Interviewer: The target is a cyclophilin TM1367-like domain-containing protein from Hyphomicrobiales, possibly a single domain of it, with this sequence: MPTNLLRSRSSTGIARTPRVAEAGFPRSVLITAGRVTIRAEVLDTPTGRRLLAALPLYSTAETWGDCVHFEVPVETGRERGARINVTPGDIGFWSEHDRVIIAFGPTPISKRREIRLPSPCNMWARSVDDVSLLKAVRPGEKVSVTVAADQAATS

The starting design is a 64-residue helical minibinder: NEIKKEAEEFLKFLKKENGKMSKEDLFFKYLKFSKKLKKKYKKDKLLKELLPLIQESFDKLLSQ

The predicted pose of the binder on its target:
């Protein structure tokens, strides 16, 4: 008796049940700067929620050592978990200047091999792509931040 | 030209302040300066050519 709706995909091999009744919280975003696109997963933080609510965002890239940053028209306060040292893949928001900031290597103020931001920044997303690709971004390139199409990223 | 002259004066000022001002504060002043240049000279064809060079000079100054 195939009374299941033939469109149900949860019956195949994986014990995961799709959540049909409710739109999920923050999802993936695409950050495009020039020819580079990074997919990132948004963290459930006040900053992440405010940035998601403001998408799509458009801006212009700046660079600073191994760091890309850009201004967005989003205001939020510094969070208790703000960090000044990050690892590749961390995506920050510099709340004092309304800037998304993505460091993928040493900045002009880094000591040794640390990745040091100009100030403690709110972490609001984590890249699933290799952020070293941002090394190709040049100052003045166009930036967009958009909601990524829903993808069942299980791998 | 006028953009290069303003940038040279600004970078000279930052160089004098480098030991007296935190690197975060120097970066803030640079961001304000860069925004002002983009607004003041938005119709100047040379702006796009000069901005990357000015930033490279600033980054080198800050890395010292």
């Amino acid at each position: 008796m195939p009374t299941n709706l033939l469109r149900s995909r949860s019956s195949t091999g994986i014990a995961r049940t799709p959540r049909v009744a409710e739109a999920g919280f923050p999802r993936s975003v695409l950050i495009t700067a020039g020819r580079v696109t990074i997919r990132a997963e948004v963290l459930d933080t006040p900053t992440g929620r405010r940035l998601l609510a403001a998408l799509p965002l458009y801006s212009t890239a700046e660079t600073w050592g191994d760091c890309v940053h850009f201004e967005v028209p989003v205001e939020t306060g510094r969070e208790r978990g703000a960090r000044i040292n990050v690892t590749p893949g961390d995506i920050g928001f510099w709340s004092e200047h309304d800037r998304v900031i993505i460091a993928f290597g040493p900045t002009p103020i880094s000591k040794r091999r640390e990745i040091r931001l100009p100030s403690p920044c709110n972490m609001w997303a984590r890249s699933v792509d290799d952020v070293s690709l941002l090394k190709a971004v040049r100052p003045g390139e166009k930036v967009s931040v958009t909601v990524a199409a829903d993808q069942a990223a299980t791998s | 030209n006028e953009i290069k002259k303003e940038a040279e004066e600004f970078l000279k000022f930052l160089k004098k302040e480098n030991g007296k001002m935190s690197k975060e504060d120097l970066f803030f002043k640079y961001l304000k300066f860069s925004k002002k240049l983009k607004k003041k000279y938005k119709k100047d064809k040379l702006l796009k050519e000069l901005l990357p060079l000015i930033q490279e000079s600033f980054d080198k100054l800050l890395s010292q």

Where do they meet?

Designer: All structures and binding effects here are predicted by computation, not measured in a laboratory. The target site includes strand residues Glu62, Thr63, Trp64, His69, Glu71, Trp94 and Arg99, and loop residues such as His97, Pro108, Ile109, Pro118 and Pro139. The binder faces it with its second helix, including positions 23 to 38, and its third, including 55 to 62.

Interviewer: Substitutions are all in the binder. What does E24R do?

Designer: It is predicted to bind far more tightly, and becomes the working design. Glu24 only rests against the target's Pro118, whereas arginine hydrogen-bonds to that residue's backbone. The new bond plausibly outweighs having the target's positive Arg116 nearby, though neighbouring contacts also shift.

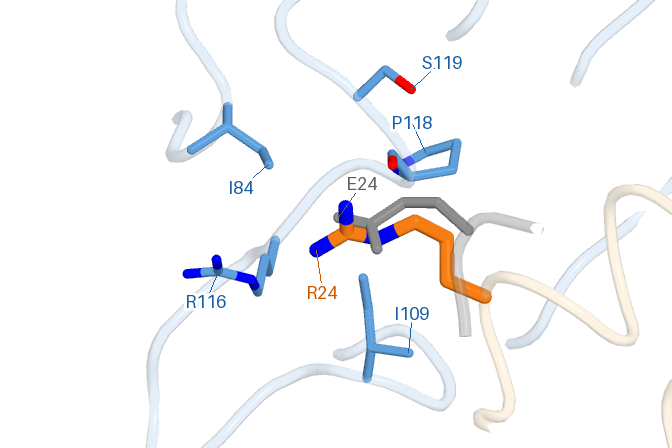
E24R near the target's Arg116, Pro118 and Ser119, with the old side chain gray, the new one orange and target residues blue. The close-ups each come from a single predicted structure, whose polar contacts are dashed; a bond that most other predictions lack is treated as absent in the text.

Interviewer: And K23M+L31I, both in the second helix?

Designer: The pair is predicted to destabilize the complex and is dropped. Methionine keeps lysine's contact with the target's Pro108 but has no charge. Isoleucine adds the target's Arg99 to leucine's partners, Trp94 and His97. Meanwhile the binder's Asp59 loses its hold on the target's Trp64 and Gly65. This candidate alone cannot separate the two substitutions.

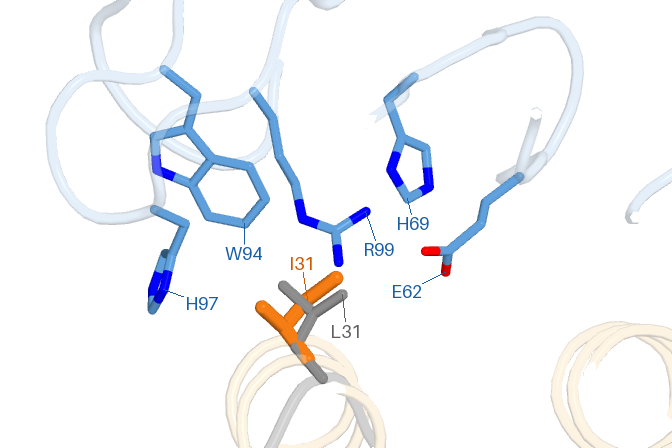
L31I with the target's Trp94, His97 and Arg99.

Interviewer: How about Q55N in the third helix?

Designer: This candidate is predicted to bind more tightly, so it is carried forward. Asparagine keeps glutamine's contacts with the target's Glu62 and Pro139 and adds a hydrogen bond to the Thr63 backbone. The binder's Asp59 gains one to the target's Trp64 backbone. The shorter amide seems better placed for this strand.

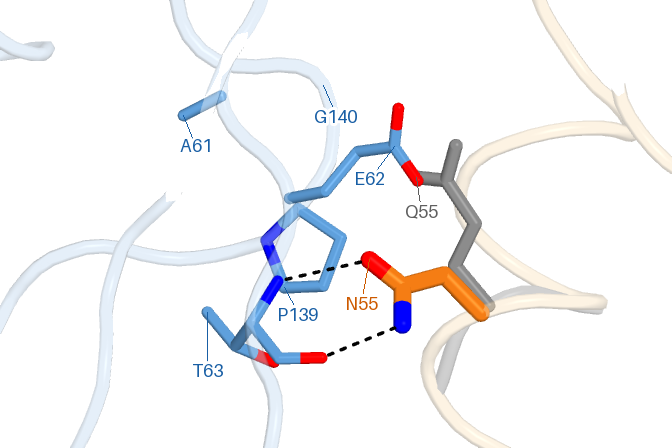
Q55N beside the target's Glu62, Thr63 and Pro139.

Interviewer: What happens with S63A?

Designer: Predicted binding is about the same, and serine stays. Neither residue makes lasting contact with the target from this loop at the binder's end. The binder's Tyr30 loses a hydrogen bond to the target's Glu62, at no evident cost.

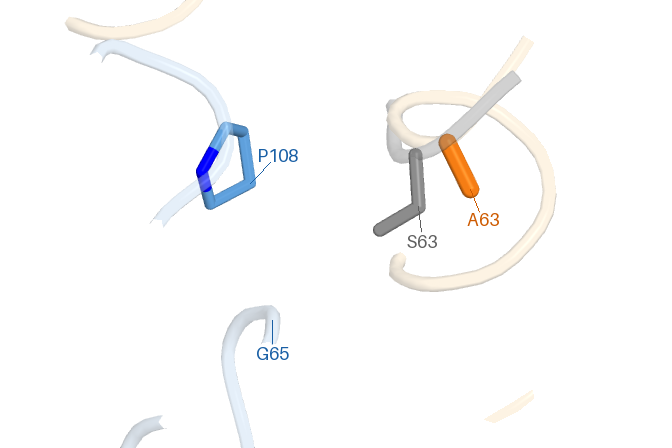
S63A with the target's Gly65 and Pro108.

Interviewer: What about K23R+P52V?

Designer: Together they are predicted to stabilize the complex, and both join the working design. Arginine keeps lysine's contact with the target's Pro108 and adds a hydrogen bond to its backbone. Valine still touches the target's Pro139, though not Gly140, and may suit the third helix better than proline. The binder's Asn55 gains another bond to the target's Thr63, while Asp59 loses its bond to the Trp64 backbone. Neither substitution can take sole credit.

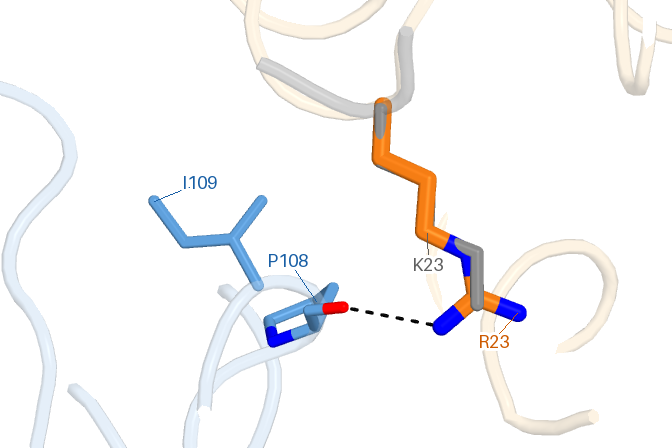
K23R next to the target's Pro108 and Ile109.

Interviewer: And L31I by itself?

Designer: Little change in binding is predicted, so leucine remains. Both isomers lie against the target's Trp94, His97 and Arg99. That makes K23M the likelier culprit in the earlier pair, although the working design has changed since.

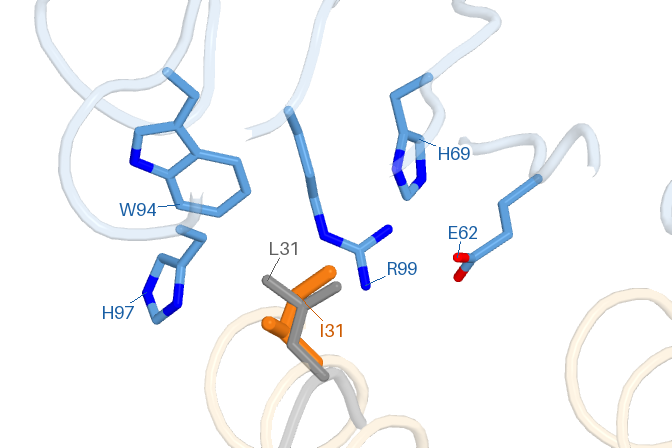
L31I facing the target's Trp94, His97 and Arg99.

Interviewer: How does L62D fare?

Designer: It is predicted to bind more weakly and is set aside. Aspartate still meets the target's Pro108, but a carboxylate is probably a poorer partner than leucine for that nonpolar ring. The target's Trp64 also loses contact with the binder's Asp59 and gains it with Phe58.

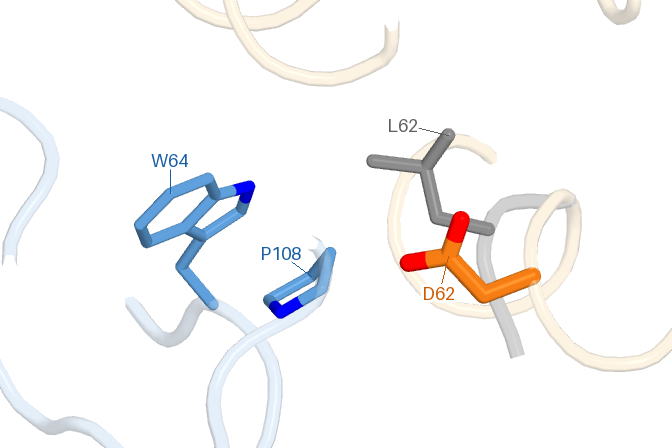
L62D near the target's Trp64 and Pro108.

Interviewer: What about E9D in the first helix?

Designer: Predicted affinity hardly moves, and it is not kept. The charge is preserved, and neither side chain has a steady partner on the target.

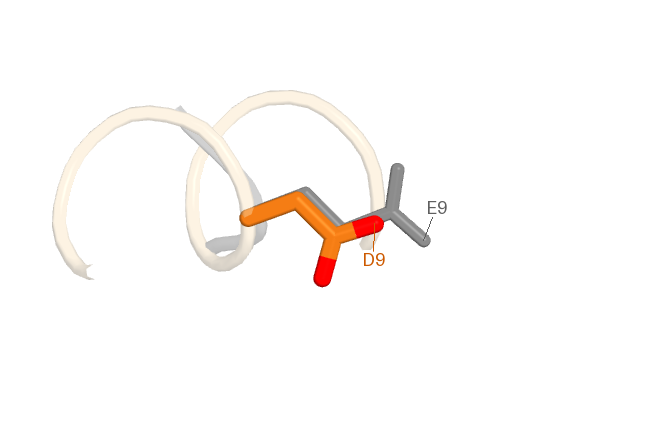
E9D, with no target residue close enough to draw.

Interviewer: And D59N?

Designer: The complex is predicted to be about as stable, so aspartate stays. Asp59 hydrogen-bonds to the target's Thr63 and Gly65 backbone and leans on Trp64. Asparagine bonds only to Thr63, including its backbone, while the binder's Asn55 loses one bond there. The charge appears dispensable when other hydrogen bonds can form.

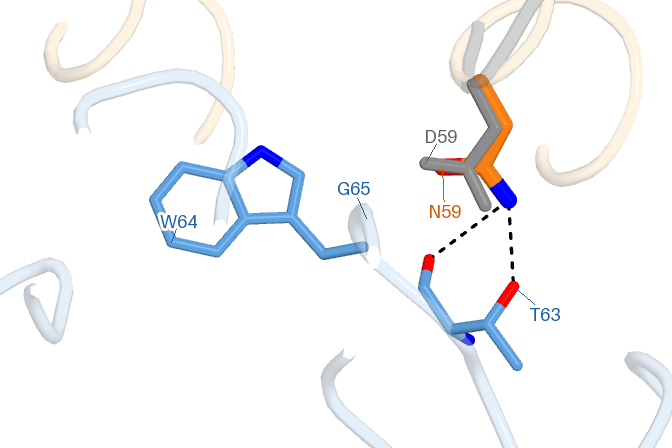
D59N alongside the target's Thr63, Trp64 and Gly65.

Interviewer: What if they are combined as D59N+L62D?

Designer: That candidate is predicted to bind more weakly and is discarded. Asn59 again concentrates on the target's Thr63, and Asp62 replaces leucine against Pro108. The single substitutions point to L62D as the cause. Removing the neighbouring negative charge does not rescue it, so repulsion from Asp59 is unlikely to be the main problem.

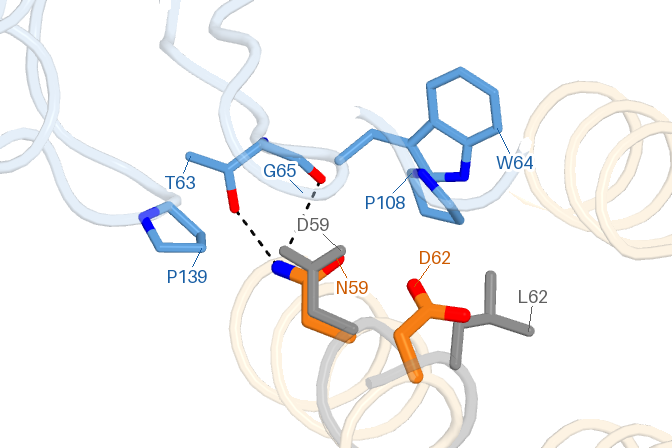
D59N+L62D with the target's Thr63, Trp64, Gly65 and Pro108.

Interviewer: And Y30F+L62D?

Designer: These are predicted to destabilize the complex, and neither is retained. Without tyrosine's hydroxyl, position 30 loses its hydrogen bond to the target's Glu62 and only grazes it. Asp62 again meets the target's Pro108, whose backbone loses its bond from the binder's Arg23. Since L62D is unfavorable alone, the effect of Y30F is unresolved.

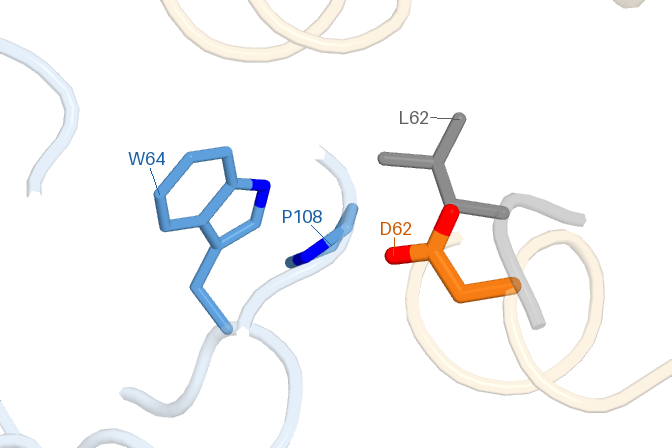
L62D beside the target's Trp64 and Pro108.

Interviewer: What does L31F do?

Designer: It is predicted to bind far more weakly, so leucine is kept. Phenylalanine still reaches the target's His97 and Arg99 but loses Trp94. With isoleucine tolerated here, the likely trouble is a large, rigid ring in a space suited to a compact aliphatic side chain.

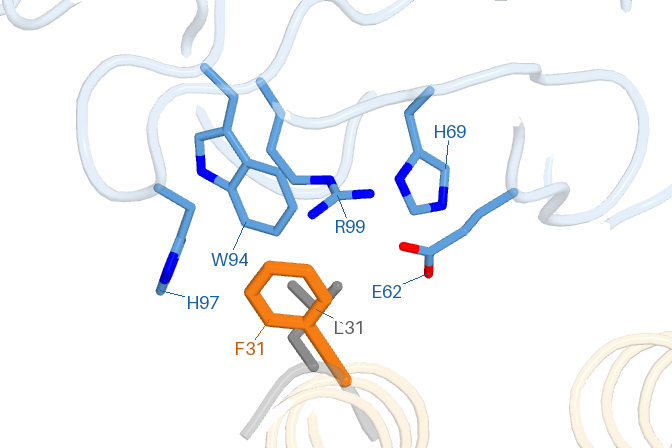
L31F among the target's Trp94, His97 and Arg99.

Interviewer: How about E56D in the third helix?

Designer: No real change in binding is predicted, and glutamate stays. The shorter acid preserves both the salt bridge to the target's Arg138 and the contact with Pro139.

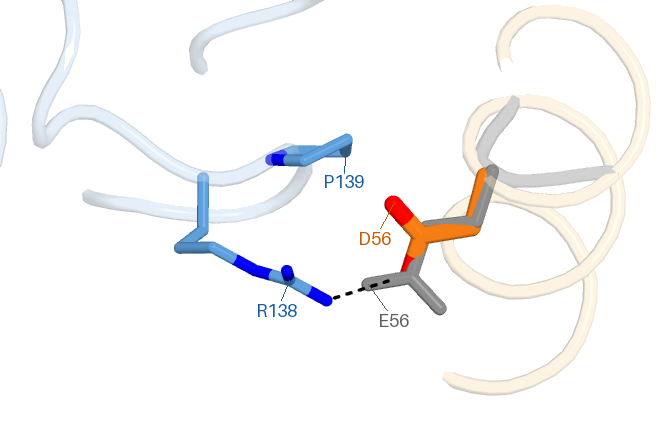
E56D near the target's Arg138 and Pro139.

Interviewer: And R23I?

Designer: This is predicted to destabilize the complex greatly, so arginine remains. Isoleucine touches the target's Pro108 and Ile109, but its side chain cannot hydrogen-bond to the Pro108 backbone. The added nonpolar contact seems a poor trade for arginine's reach, charge and bond.

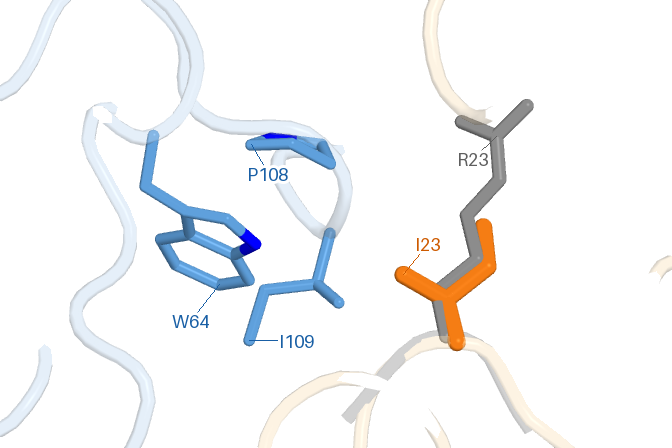
R23I with the target's Pro108 and Ile109.

Interviewer: What comes of E56Q?

Designer: It is predicted to bind about equally well and is not adopted. Glutamine stays against the target's Pro139 but gives up the salt bridge to Arg138. That bridge apparently adds little, perhaps because water competes for the charges.

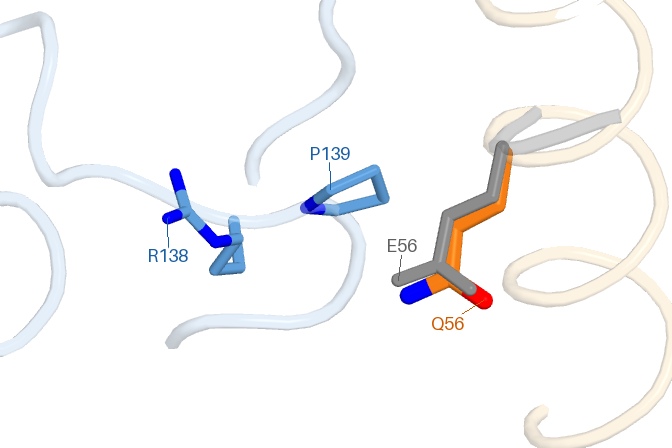
E56Q beside the target's Arg138 and Pro139.

Interviewer: And K12E+D59N?

Designer: Predicted stability is essentially unchanged, as is the working design. Position 12, in the first helix, makes no lasting target contact with either charge. Asn59 again gives up the target's Trp64 and Gly65 while bonding to Thr63, just as it does alone.

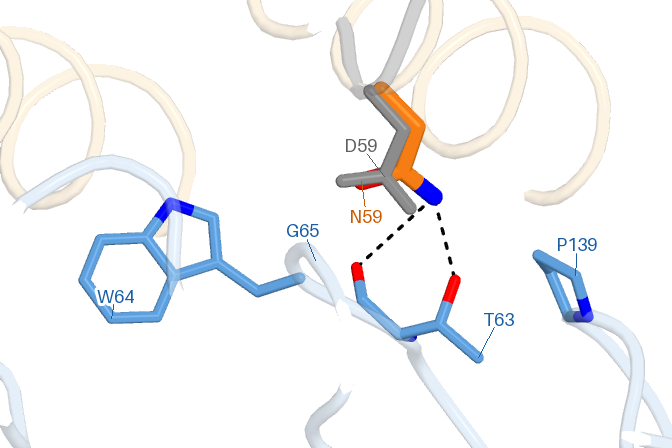
D59N near the target's Thr63, Trp64 and Gly65.

Interviewer: What about F27W in the second helix?

Designer: The candidate is predicted to bind much more weakly and is dropped. Both rings touch the target's Trp64, His69, Trp94 and Pro118, so the contacts do not explain the loss. The larger indole may simply fit this aromatic pocket badly.

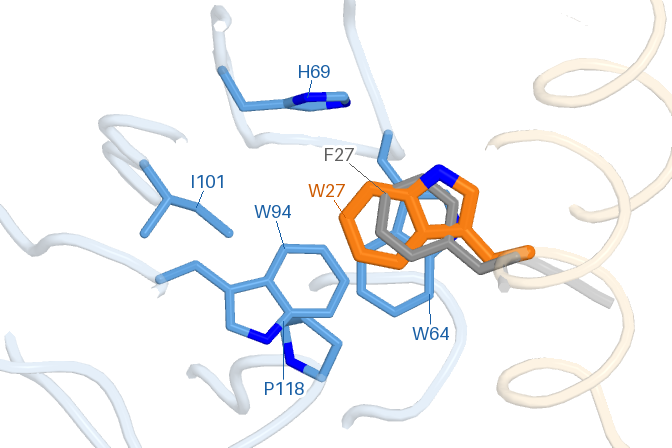
F27W amid the target's Trp64, His69, Trp94 and Pro118.

Interviewer: And its neighbour, F28V?

Designer: Binding is predicted to stay level, and phenylalanine is retained. Valine still meets the target's Trp94, so a ring seems unnecessary here. The binder's Arg24 gains contact with the target's Pro118 and Lys35 pairs with Glu71, without net benefit.

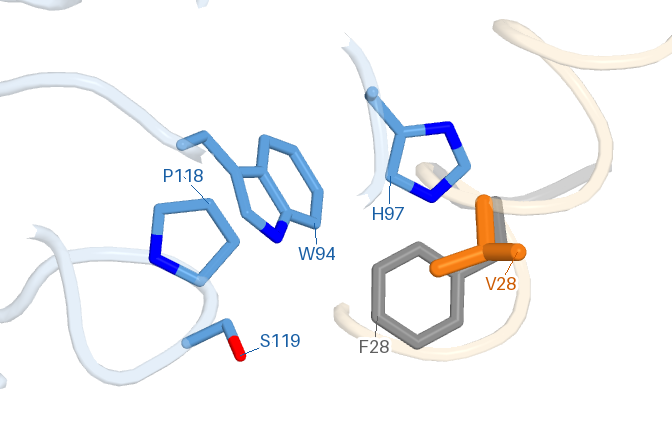
F28V near the target's Trp94 and His97.

Interviewer: How does R23Q+F27M fare?

Designer: It is predicted to bind more weakly, and neither substitution is kept. Glutamine touches the target's Pro108 without arginine's backbone bond. Methionine keeps the target's Trp64, His69 and Trp94 but loses Pro118. Either loss could be responsible.

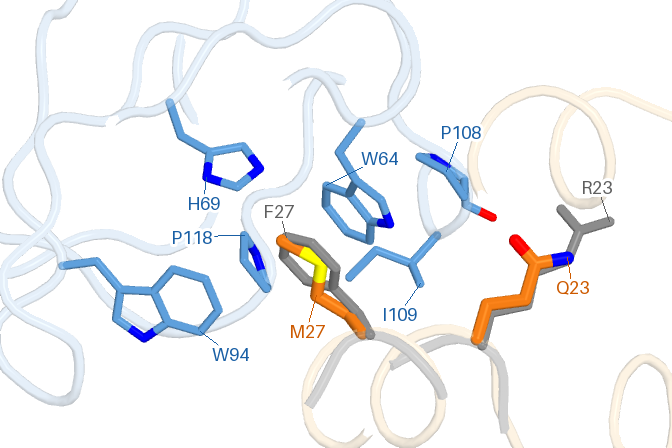
R23Q+F27M with the target's Trp64, His69, Trp94, Pro108 and Pro118.

Interviewer: Which design comes out best overall?

Designer: The one carrying K23R+E24R+P52V+Q55N. It is predicted to bind far more tightly than the start, with a confidently modelled interface. Its sequence is: NEIKKEAEEFLKFLKKENGKMSRRDLFFKYLKFSKKLKKKYKKDKLLKELLVLINESFDKLLSQ

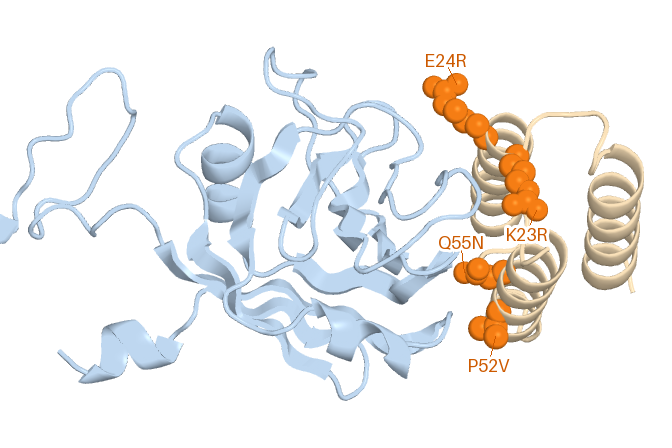
The final complex, with the target pale blue, the binder pale orange and side chains that differ from the start as orange spheres.

Interviewer: So what does this target want from a binder?

Designer: The predictions favor a closely fitted nonpolar centre ringed by hydrogen bonds to the target's backbone. In the centre, that means phenylalanine at binder position 27, against the target's Trp64, His69, Trp94 and Pro118, and leucine or isoleucine at 31. Around it, they favor arginines at 23 and 24, bonding to the backbones of the target's Pro108 and Pro118. The third helix does well with asparagine at 55 and aspartate or asparagine at 59, both facing the target's Thr63, and leucine at 62 against Pro108. Valine at 52 is supported only together with K23R.

Binder positions 9, 12, 28, 56 and 63 tolerate the changes tried. What the predictions argue against is extra bulk at 27 or 31, an acid at 62, and replacing arginine at 23 with a nonpolar residue like isoleucine.